# Fitting a helical minibinder to a charged loop surface

How can a helix grip loops in which arginine and histidines sit among acidic side chains and tyrosines? A charge that attracts one neighbour may repel another. This is the problem posed by a site on the F5/8 type C domain of human adipocyte enhancer-binding protein 1.

Target sequence: VKCPPIGMESHRIEDNQIRASSMLRHGLGAQRGRLNMQTGATEDDYYDGAWCAEDDARTQWIEVDTRRTTRFTGVITQGRDSSIHDDFVTTFFVGFSNDSQTWVMYTNGYEEMTFHGNVDKDTPVLSELPEPVVARFIRIYPLTWNGSLCMRLEVLGC

Starting binder: MSIEEFFEKIDKILDLLEKLMKESNSEEELNKLDKLYNEVELYAAKKYPKEFKEFKRERRKRKQ

A model of the two together, with the target as the first chain:
């Protein structure tokens, strides 16, 4: 069963439901990591078009709290919207939690499953979970990237 | 001024902006500082596009 977007792009997921391990600077925080978020479209929007981690390291993550038990079926990832930065995550792990403290990684039966994500900064890529997961929190843990560790995200769940 | 000297100055400007952002607790000030940061990067990238890519890469490594 394929579930609809939970609302990263539409802002049904509020900014305070999105957290990250770090941010490169003020305008690249977790709340900028929404699918199709654009770099500063108005005079009042000074922020950049993605979440970017403070360091390019595999310890970084972006997290979404759906605030309810959710059946997760996939994620859509995108790179950074920028005229001058070619940044995107190419592979990642996915983790799940009910309390944001104890995390269970998505596995292929042996080890953490590597999802193959973006190949450019602009084109969204759907990564479906072979088996849906029921949880409240979902995290993306980037493993490899082009340029800086930056991404935009949508989550599929119901 | 040489391209090398140009980017040495850009690097210092970006460092100072980051320092000001770390010292600020004003959302309005942070928004203005972030805008300035983006404008400096855009200026450098438009002026020397090839060299800007290497500059960004080197700057990111320094932070690690």
């Amino acid at each position: 069963v394929k579930c609809p977007p939970i609302g990263m792009e539409s802002h049904r997921i509020e900014d305070n439901q999105i957290r990250a391990s770090s941010m490169l600077r003020h305008g690249l925080g977790a709340q900028r990591g929404r699918l199709n978020m654009q770099t500063g479209a108005t005079e009042d929007d000074y922020y950049d078009g993605a979440w970017c981690a403070e360091d390019d390291a595999r310890t970084q993550w972006i997290e979404v709290d759906t605030r309810r038990t959710t059946r997760f079926t996939g994620v859509i990832t995108q790179g950074r919207d920028s005229s001058i930065h070619d940044d995107f995550v190419t592979t990642f792990f996915v983790g799940f939690s009910n309390d944001s403290q104890t995390w269970v990684m998505y596995t292929n039966g042996y080890e953490e499953m590597t999802f193959h994500g973006n190949v450019d900064k602009d084109t969204p890529v759907l990564s479906e979970l072979p088996e849906p997961v029921v949880a409240r929190f979902i995290r993306i843990y980037p493993l490899t990237w082009n340029g800086s560790l930056c991404m935009r995200l949508e989550v599929l769940g119901c | 001024m040489s391209i090398e000297e140009f980017f040495e100055k850009i690097d210092k400007i970006l460092d100072l902006l980051e320092k000001l952002m770390k010292e600020s607790n004003s959302e309005e000030e942070l928004n203005k500082l972030d805008k300035l940061y983006n404008e400096v990067e855009l200026y450098a990238a438009k002026k020397y596009p090839k060299e800007f890519k290497e500059f960004k890469r080197e700057r990111r490594k320094r932070k690690q």

All structures and binding changes here are computed predictions, not laboratory observations. Each mutant is built on the baseline, the best design so far, and only a superior mutant replaces it. Substituted residues belong to the binder, and the partners they touch belong to the target.

## 1. Positions 34, 36, 42 and 56

The substitutions are aspartate 34 to glutamine, leucine 36 to isoleucine, leucine 42 to alanine and lysine 56 to leucine. Asp34 and Lys56 form salt bridges with target Arg25 and Asp87, respectively.

By the score, this mutant is far inferior. It has no reliable modelled placement, so contacts cannot explain the loss.

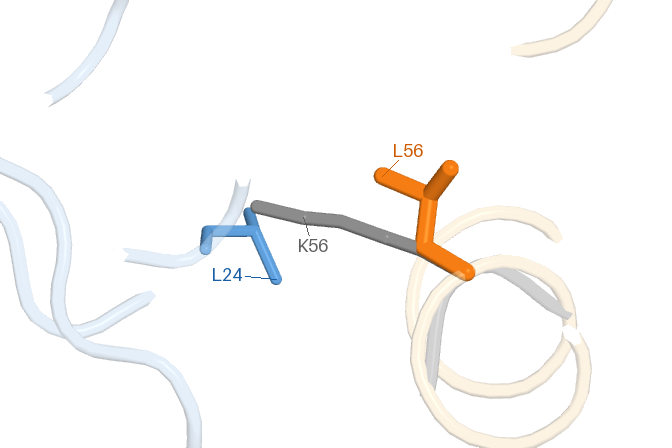
Lysine 56 to leucine near target Leu24, with the old binder overlaid on the new pose (old side chain gray, new orange, target blue). Dashes in these pictures mark polar contacts in a single prediction; the text counts only contacts that most of the models share.

## 2. Positions 42, 52, 60 and 64

This mutant changes leucine 42 to threonine, phenylalanine 52 to isoleucine, arginine 60 to lysine and glutamine 64 to asparagine. Phe52 rests against target Ile84 and His85, while Arg60 pairs with Asp56.

It scores as inferior. Lys60 keeps the salt bridge, but Ile52 loses both partners, suggesting that the aromatic ring's reach matters.

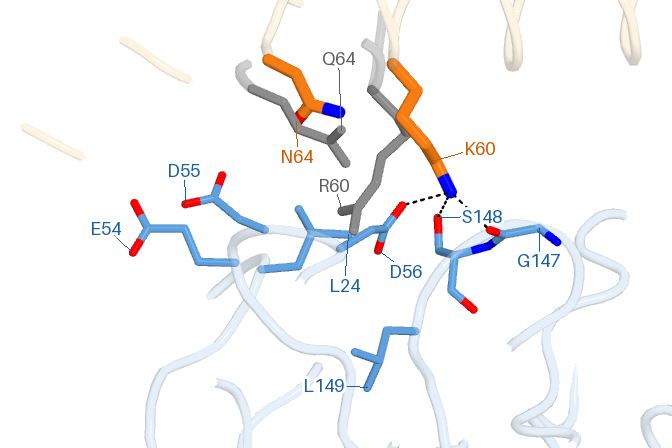
Arginine 60 to lysine and glutamine 64 to asparagine, near target Asp55, Asp56 and Ser148.

## 3. Positions 27 and 30

Glutamate 27 to leucine accompanies leucine 30 to tyrosine. Glu27 hydrogen-bonds to target His26 and Tyr47, and Leu30 leans on His26.

The pair is far inferior by the score, and its placement is uncertain. Lost hydrogen bonds or crowding by tyrosine are possible causes.

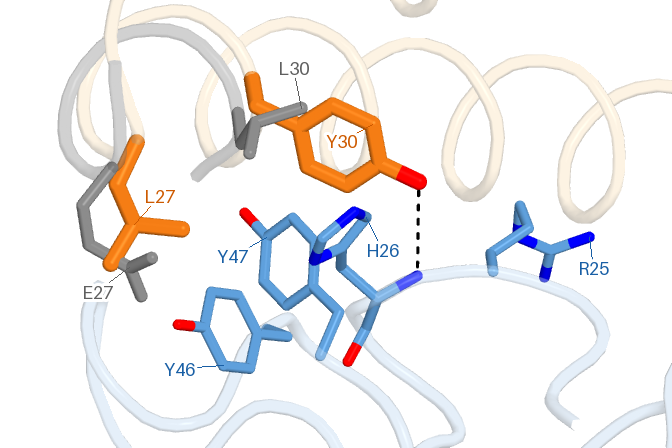
Glutamate 27 to leucine and leucine 30 to tyrosine, near target His26 and Tyr47.

## 4. Positions 34, 56, 63 and 64

Here the substitutions are aspartate 34 to asparagine, lysine 56 to alanine, lysine 63 to arginine and glutamine 64 to asparagine. Asp34 pairs with target Arg25, and Lys56 with Asp87, close to positive Arg80. Lys63 and Gln64 only graze the target.

Far superior by the score, this mutant becomes the baseline. Asn34 hydrogen-bonds to target Arg25, Asp48 and the Tyr46 backbone, plausibly because an amide both donates and accepts hydrogen bonds. Arg63 lies against Leu24, pairs with Asp56 and bonds to Ser148 and the Glu54 backbone. Asn64 also bonds to Asp56, while the binder's positions 56 and 60 lose their salt bridges. No substitution can take sole credit.

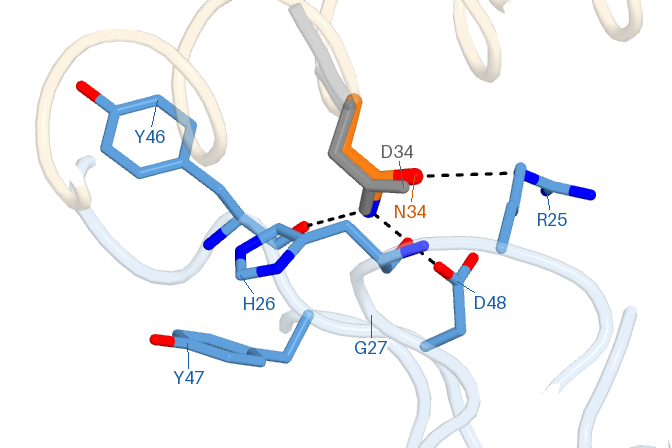
Aspartate 34 to asparagine, among target Arg25, Tyr46 and Asp48.

## 5. Positions 12, 18, 19 and 25

Residues without steady target contacts change: lysine 12 to glutamate, glutamate 18 to aspartate, lysine 19 to arginine and asparagine 25 to serine.

The mutant scores as slightly superior, and all four carry forward. Asp18 brushes target Arg25, which hardly explains the gain.

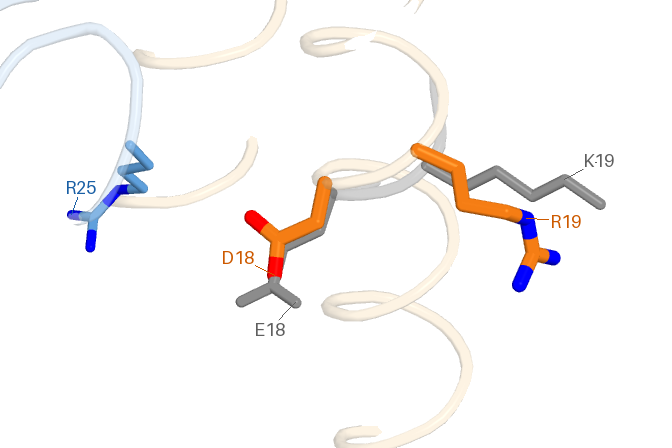
Glutamate 18 to aspartate and lysine 19 to arginine, with target Arg25.

## 6. Positions 24, 27, 38 and 64

This mutant combines serine 24 to asparagine, glutamate 27 to lysine, asparagine 38 to isoleucine and asparagine 64 to glutamine. Glu27 hydrogen-bonds to target Tyr47, Asn38 to Arg25 and Asp48, and Asn64 to Asp56.

The score rates it inferior. Those bonds disappear, and Ile38's packing against Tyr46 and charged Asp48 probably compensates poorly.

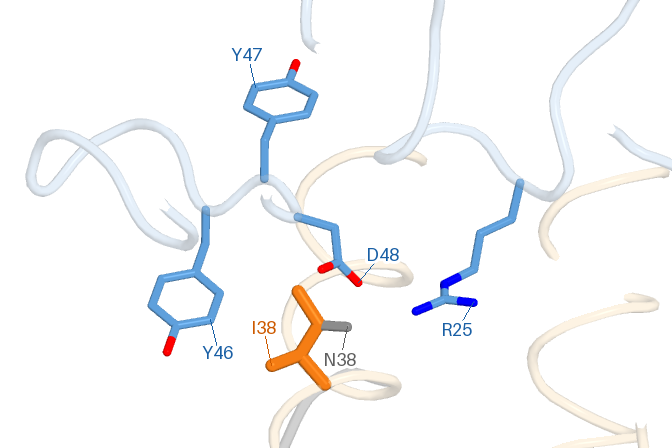
Asparagine 38 to isoleucine, near target Arg25, Tyr46 and Asp48.

## 7. Positions 30, 34, 63 and 64

Next come leucine 30 to alanine, asparagine 34 to glutamine, arginine 63 to lysine and asparagine 64 to glutamine. Leu30 and Asn34 touch target His26, while Arg63 and Asn64 hold Asp56.

The result is far inferior by the score. Gln34 keeps its bond to Arg25 but misses Asp48 and Tyr46, and Lys63 merely skims Asp55. Both patches probably suffer.

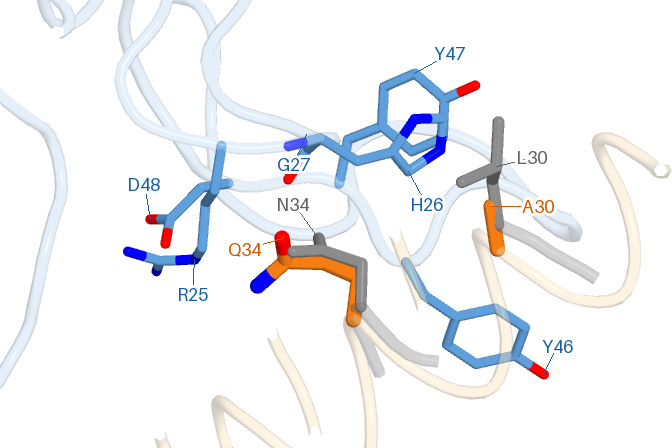
Asparagine 34 to glutamine and leucine 30 to alanine, near target Arg25 and His26.

## 8. Positions 30, 31, 34 and 52

The substitutions are leucine 30 to lysine, asparagine 31 to glutamate, asparagine 34 to aspartate and phenylalanine 52 to tyrosine. The first three positions contact target His26, while Phe52 covers Ile84 and His85.

This set scores as far inferior, with no dependable pose. Repulsion between the added acids and the target's acidic loop is one possibility.

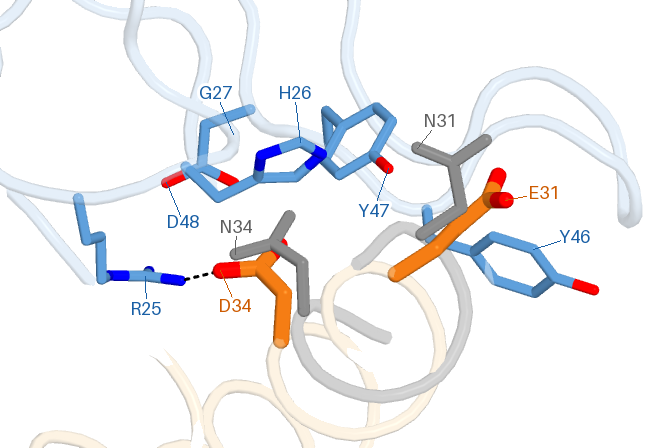
Asparagine 34 to aspartate and asparagine 31 to glutamate, near target His26 and Asp48.

## 9. Positions 34 and 63

Asparagine 34 to aspartate and arginine 63 to lysine restore starting residues. Asn34 links target Arg25 and Asp48, and Arg63 engages Leu24, Glu54, Asp56 and Ser148.

By the score, the mutant is far inferior. Asp34 regains its Arg25 salt bridge but sits near negative Asp48, and Lys63 keeps only glancing contacts. At least one original residue matters, probably through avoiding repulsion or through arginine's broader hydrogen bonding.

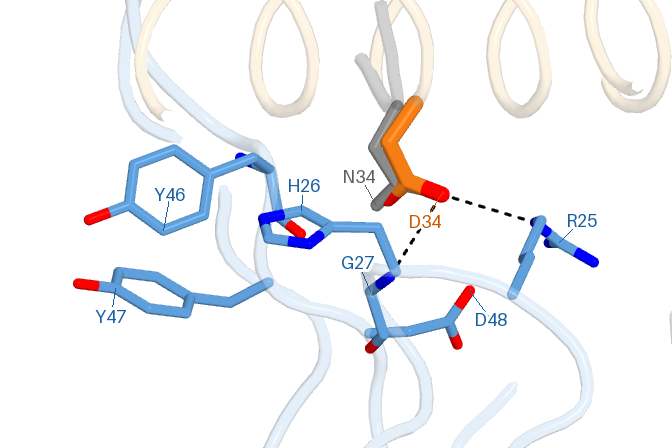
Asparagine 34 to aspartate, near target Arg25 and Asp48.

## 10. Positions 31 and 38

Asparagine 31 to serine joins asparagine 38 to aspartate. Asn31 touches target His26, Tyr46 and Tyr47, and Asn38 bonds to Arg25 and Asp48.

The pair is superior by the score and enters the baseline. Ser31 sits against Tyr46, while Asp38 forms a salt bridge with Arg25 despite nearby Asp48. Either the smaller side chain or the new charge pair may help.

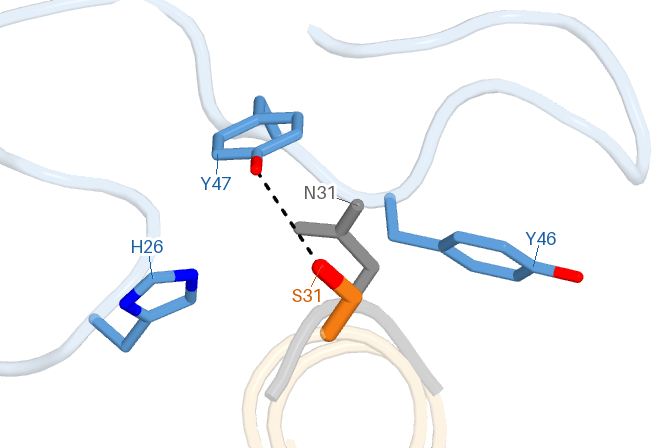
Asparagine 31 to serine, near target His26, Tyr46 and Tyr47.

## 11. Positions 27, 31, 38 and 42

This mutant takes glutamate 27 to lysine, serine 31 to histidine, aspartate 38 to lysine and leucine 42 to lysine. Glu27 bonds to target His26 and Tyr47, Ser31 meets Tyr46, and Asp38 pairs with Arg25.

The score is about level, so the baseline stays. His31 contacts Asp44 and both tyrosines, and Lys38 bonds to Thr39 and nearby target backbone. These gains may offset the lost bonds.

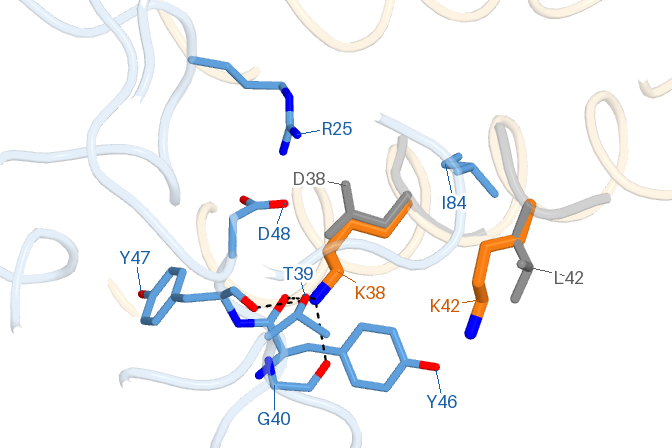
Aspartate 38 to lysine and leucine 42 to lysine, near target Tyr46, Asp48 and Ile84.

## 12. Positions 34, 42, 60 and 63

The substitutions are asparagine 34 to valine, leucine 42 to glutamine, arginine 60 to aspartate and arginine 63 to phenylalanine. Asn34 bonds to target Arg25 and Asp48, and both binder arginines touch Ser148.

The mutant is far inferior by the score. It docks differently, with Val34 against target Pro5, Ile76 and Leu156, perhaps because its polar anchors are gone.

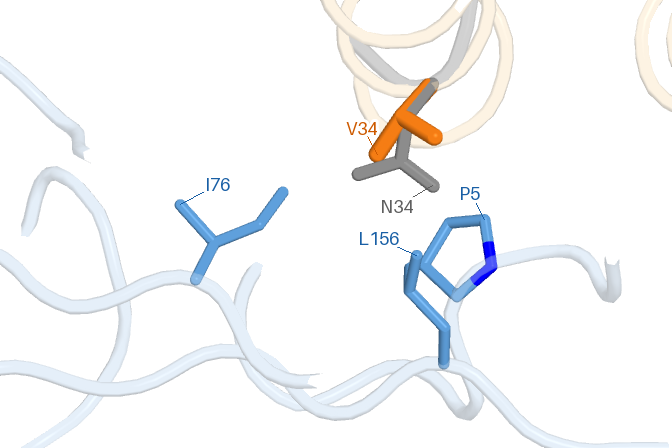
Asparagine 34 to valine near target Pro5, Ile76 and Leu156, with the old binder overlaid on the new pose.

## 13. Positions 30, 57, 63 and 64

Leucine 30 to lysine comes with arginine 57 to glutamate, arginine 63 to lysine and asparagine 64 to glutamine. Leu30 touches target His26, Arg57 has no steady partner, and the other two hold Asp56.

The combination scores as inferior. Lys30 and Gln64 retain their partners, making Arg63's lost network the likeliest cause.

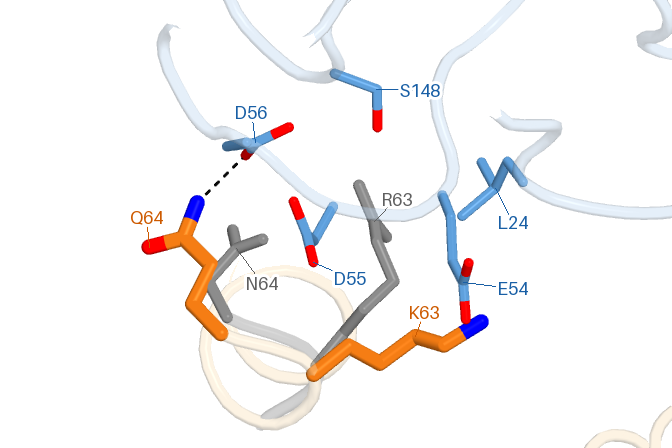
Arginine 63 to lysine and asparagine 64 to glutamine, near target Leu24, Asp56 and Ser148.

## 14. Positions 38 and 42

Aspartate 38 to asparagine accompanies leucine 42 to asparagine. Asp38 pairs with target Arg25, while Leu42 scarcely reaches Ser83 and Ile84.

With the score essentially unchanged, the baseline stands. Asn38 bonds to Asp48 and touches Tyr47, suggesting that the salt bridge is replaceable.

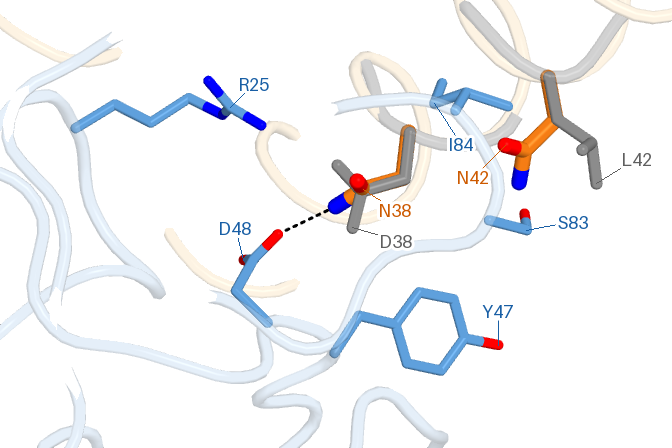
Aspartate 38 to asparagine and leucine 42 to asparagine, near target Arg25, Asp48 and Ile84.

## 15. Positions 9, 31, 38 and 64

This mutant changes lysine 9 to leucine, serine 31 to asparagine, aspartate 38 to serine and asparagine 64 to glutamine. Lys9 has no steady partner; the others contact target Tyr46, Arg25 and Asp56, respectively.

The score marks it far inferior. Asn31 gains hydrogen bonds, but Ser38 loses Arg25 and Gln64 stops bonding to Asp56. Serine may be too short to find replacement partners.

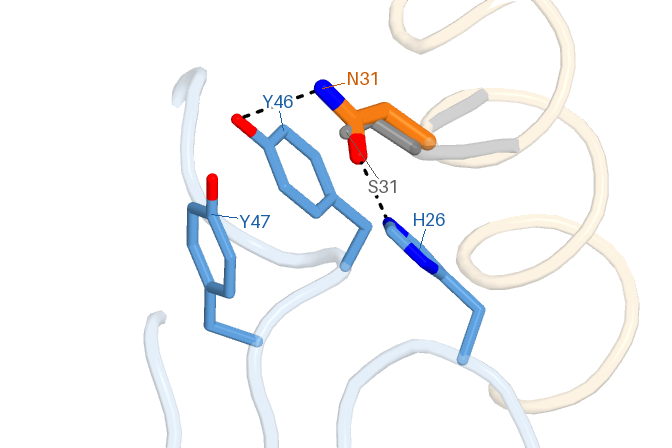
Serine 31 to asparagine, near target His26, Tyr46 and Tyr47.

## 16. Positions 31, 32, 63 and 64

The substitutions are serine 31 to asparagine, lysine 32 to arginine, arginine 63 to lysine and asparagine 64 to glutamine. Ser31 touches target Tyr46, Lys32 lacks a steady partner, and Arg63 and Asn64 engage Asp56.

By the score, it is inferior. Asn31 bonds to His26 and Tyr47, apparently without making up for Arg63's lost contacts.

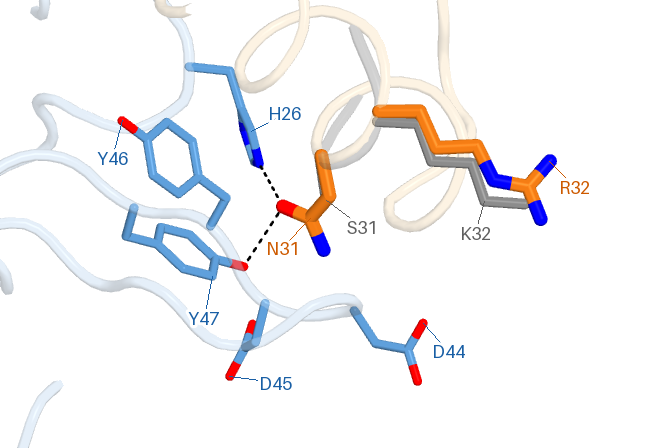
Serine 31 to asparagine and lysine 32 to arginine, near target His26, Tyr46 and Tyr47.

## 17. Positions 30 and 52

Leucine 30 to lysine is paired with phenylalanine 52 to tyrosine. Leu30 rests on target His26, and Phe52 on Ile84 and His85.

This mutant scores as inferior. Lys30 still meets His26, but Tyr52 hardly reaches its partners and binder Ala45 loses Ile84. The added hydroxyl may disturb a largely nonpolar fit.

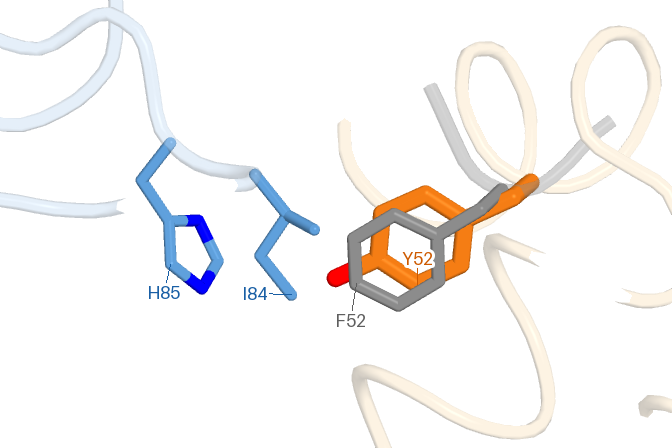
Phenylalanine 52 to tyrosine, near target Ile84 and His85.

## What this target wants

The best design is mutant 10, which also carries the substitutions of mutants 4 and 5 and is far superior to the start by the score.

Final binder: MSIEEFFEKIDEILDLLDRLMKESSSEEELSKLNKLYDEVELYAAKKYPKEFKEFARERRKRRN

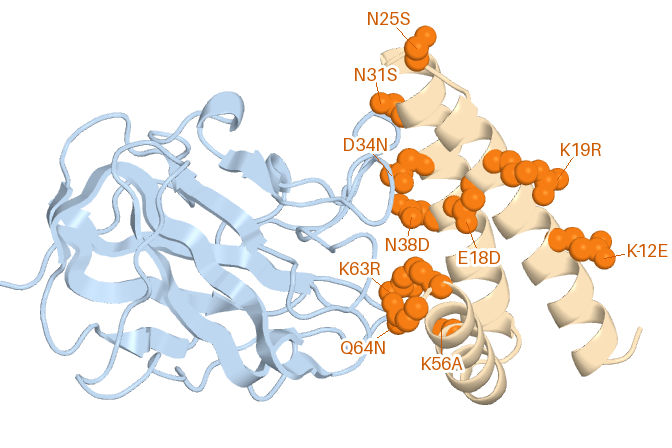
The final complex, with the target pale blue, the binder pale orange and side chains that differ from the start as orange spheres.

Because substitutions come in groups, individual preferences are inferences. The predictions favor a short, neutral amide at binder position 34, between target Arg25 and Asp48, and arginine at 63 with asparagine at 64 around target Asp56. They also favor phenylalanine at 52 against target Ile84 and His85. Binder Glu27, Leu30 and Ser31 suit the target's His26, Tyr46 and Tyr47 patch. Binder position 38 appears to accept aspartate, asparagine or lysine, so reaching a polar partner may matter more there than charge.

Designs are predicted to fare worse with aspartate, glutamine or valine at binder position 34, isoleucine or serine at 38, or the tested replacements for Leu30, Phe52 and Arg63. On this surface, a salt bridge is best judged together with the charges beside it.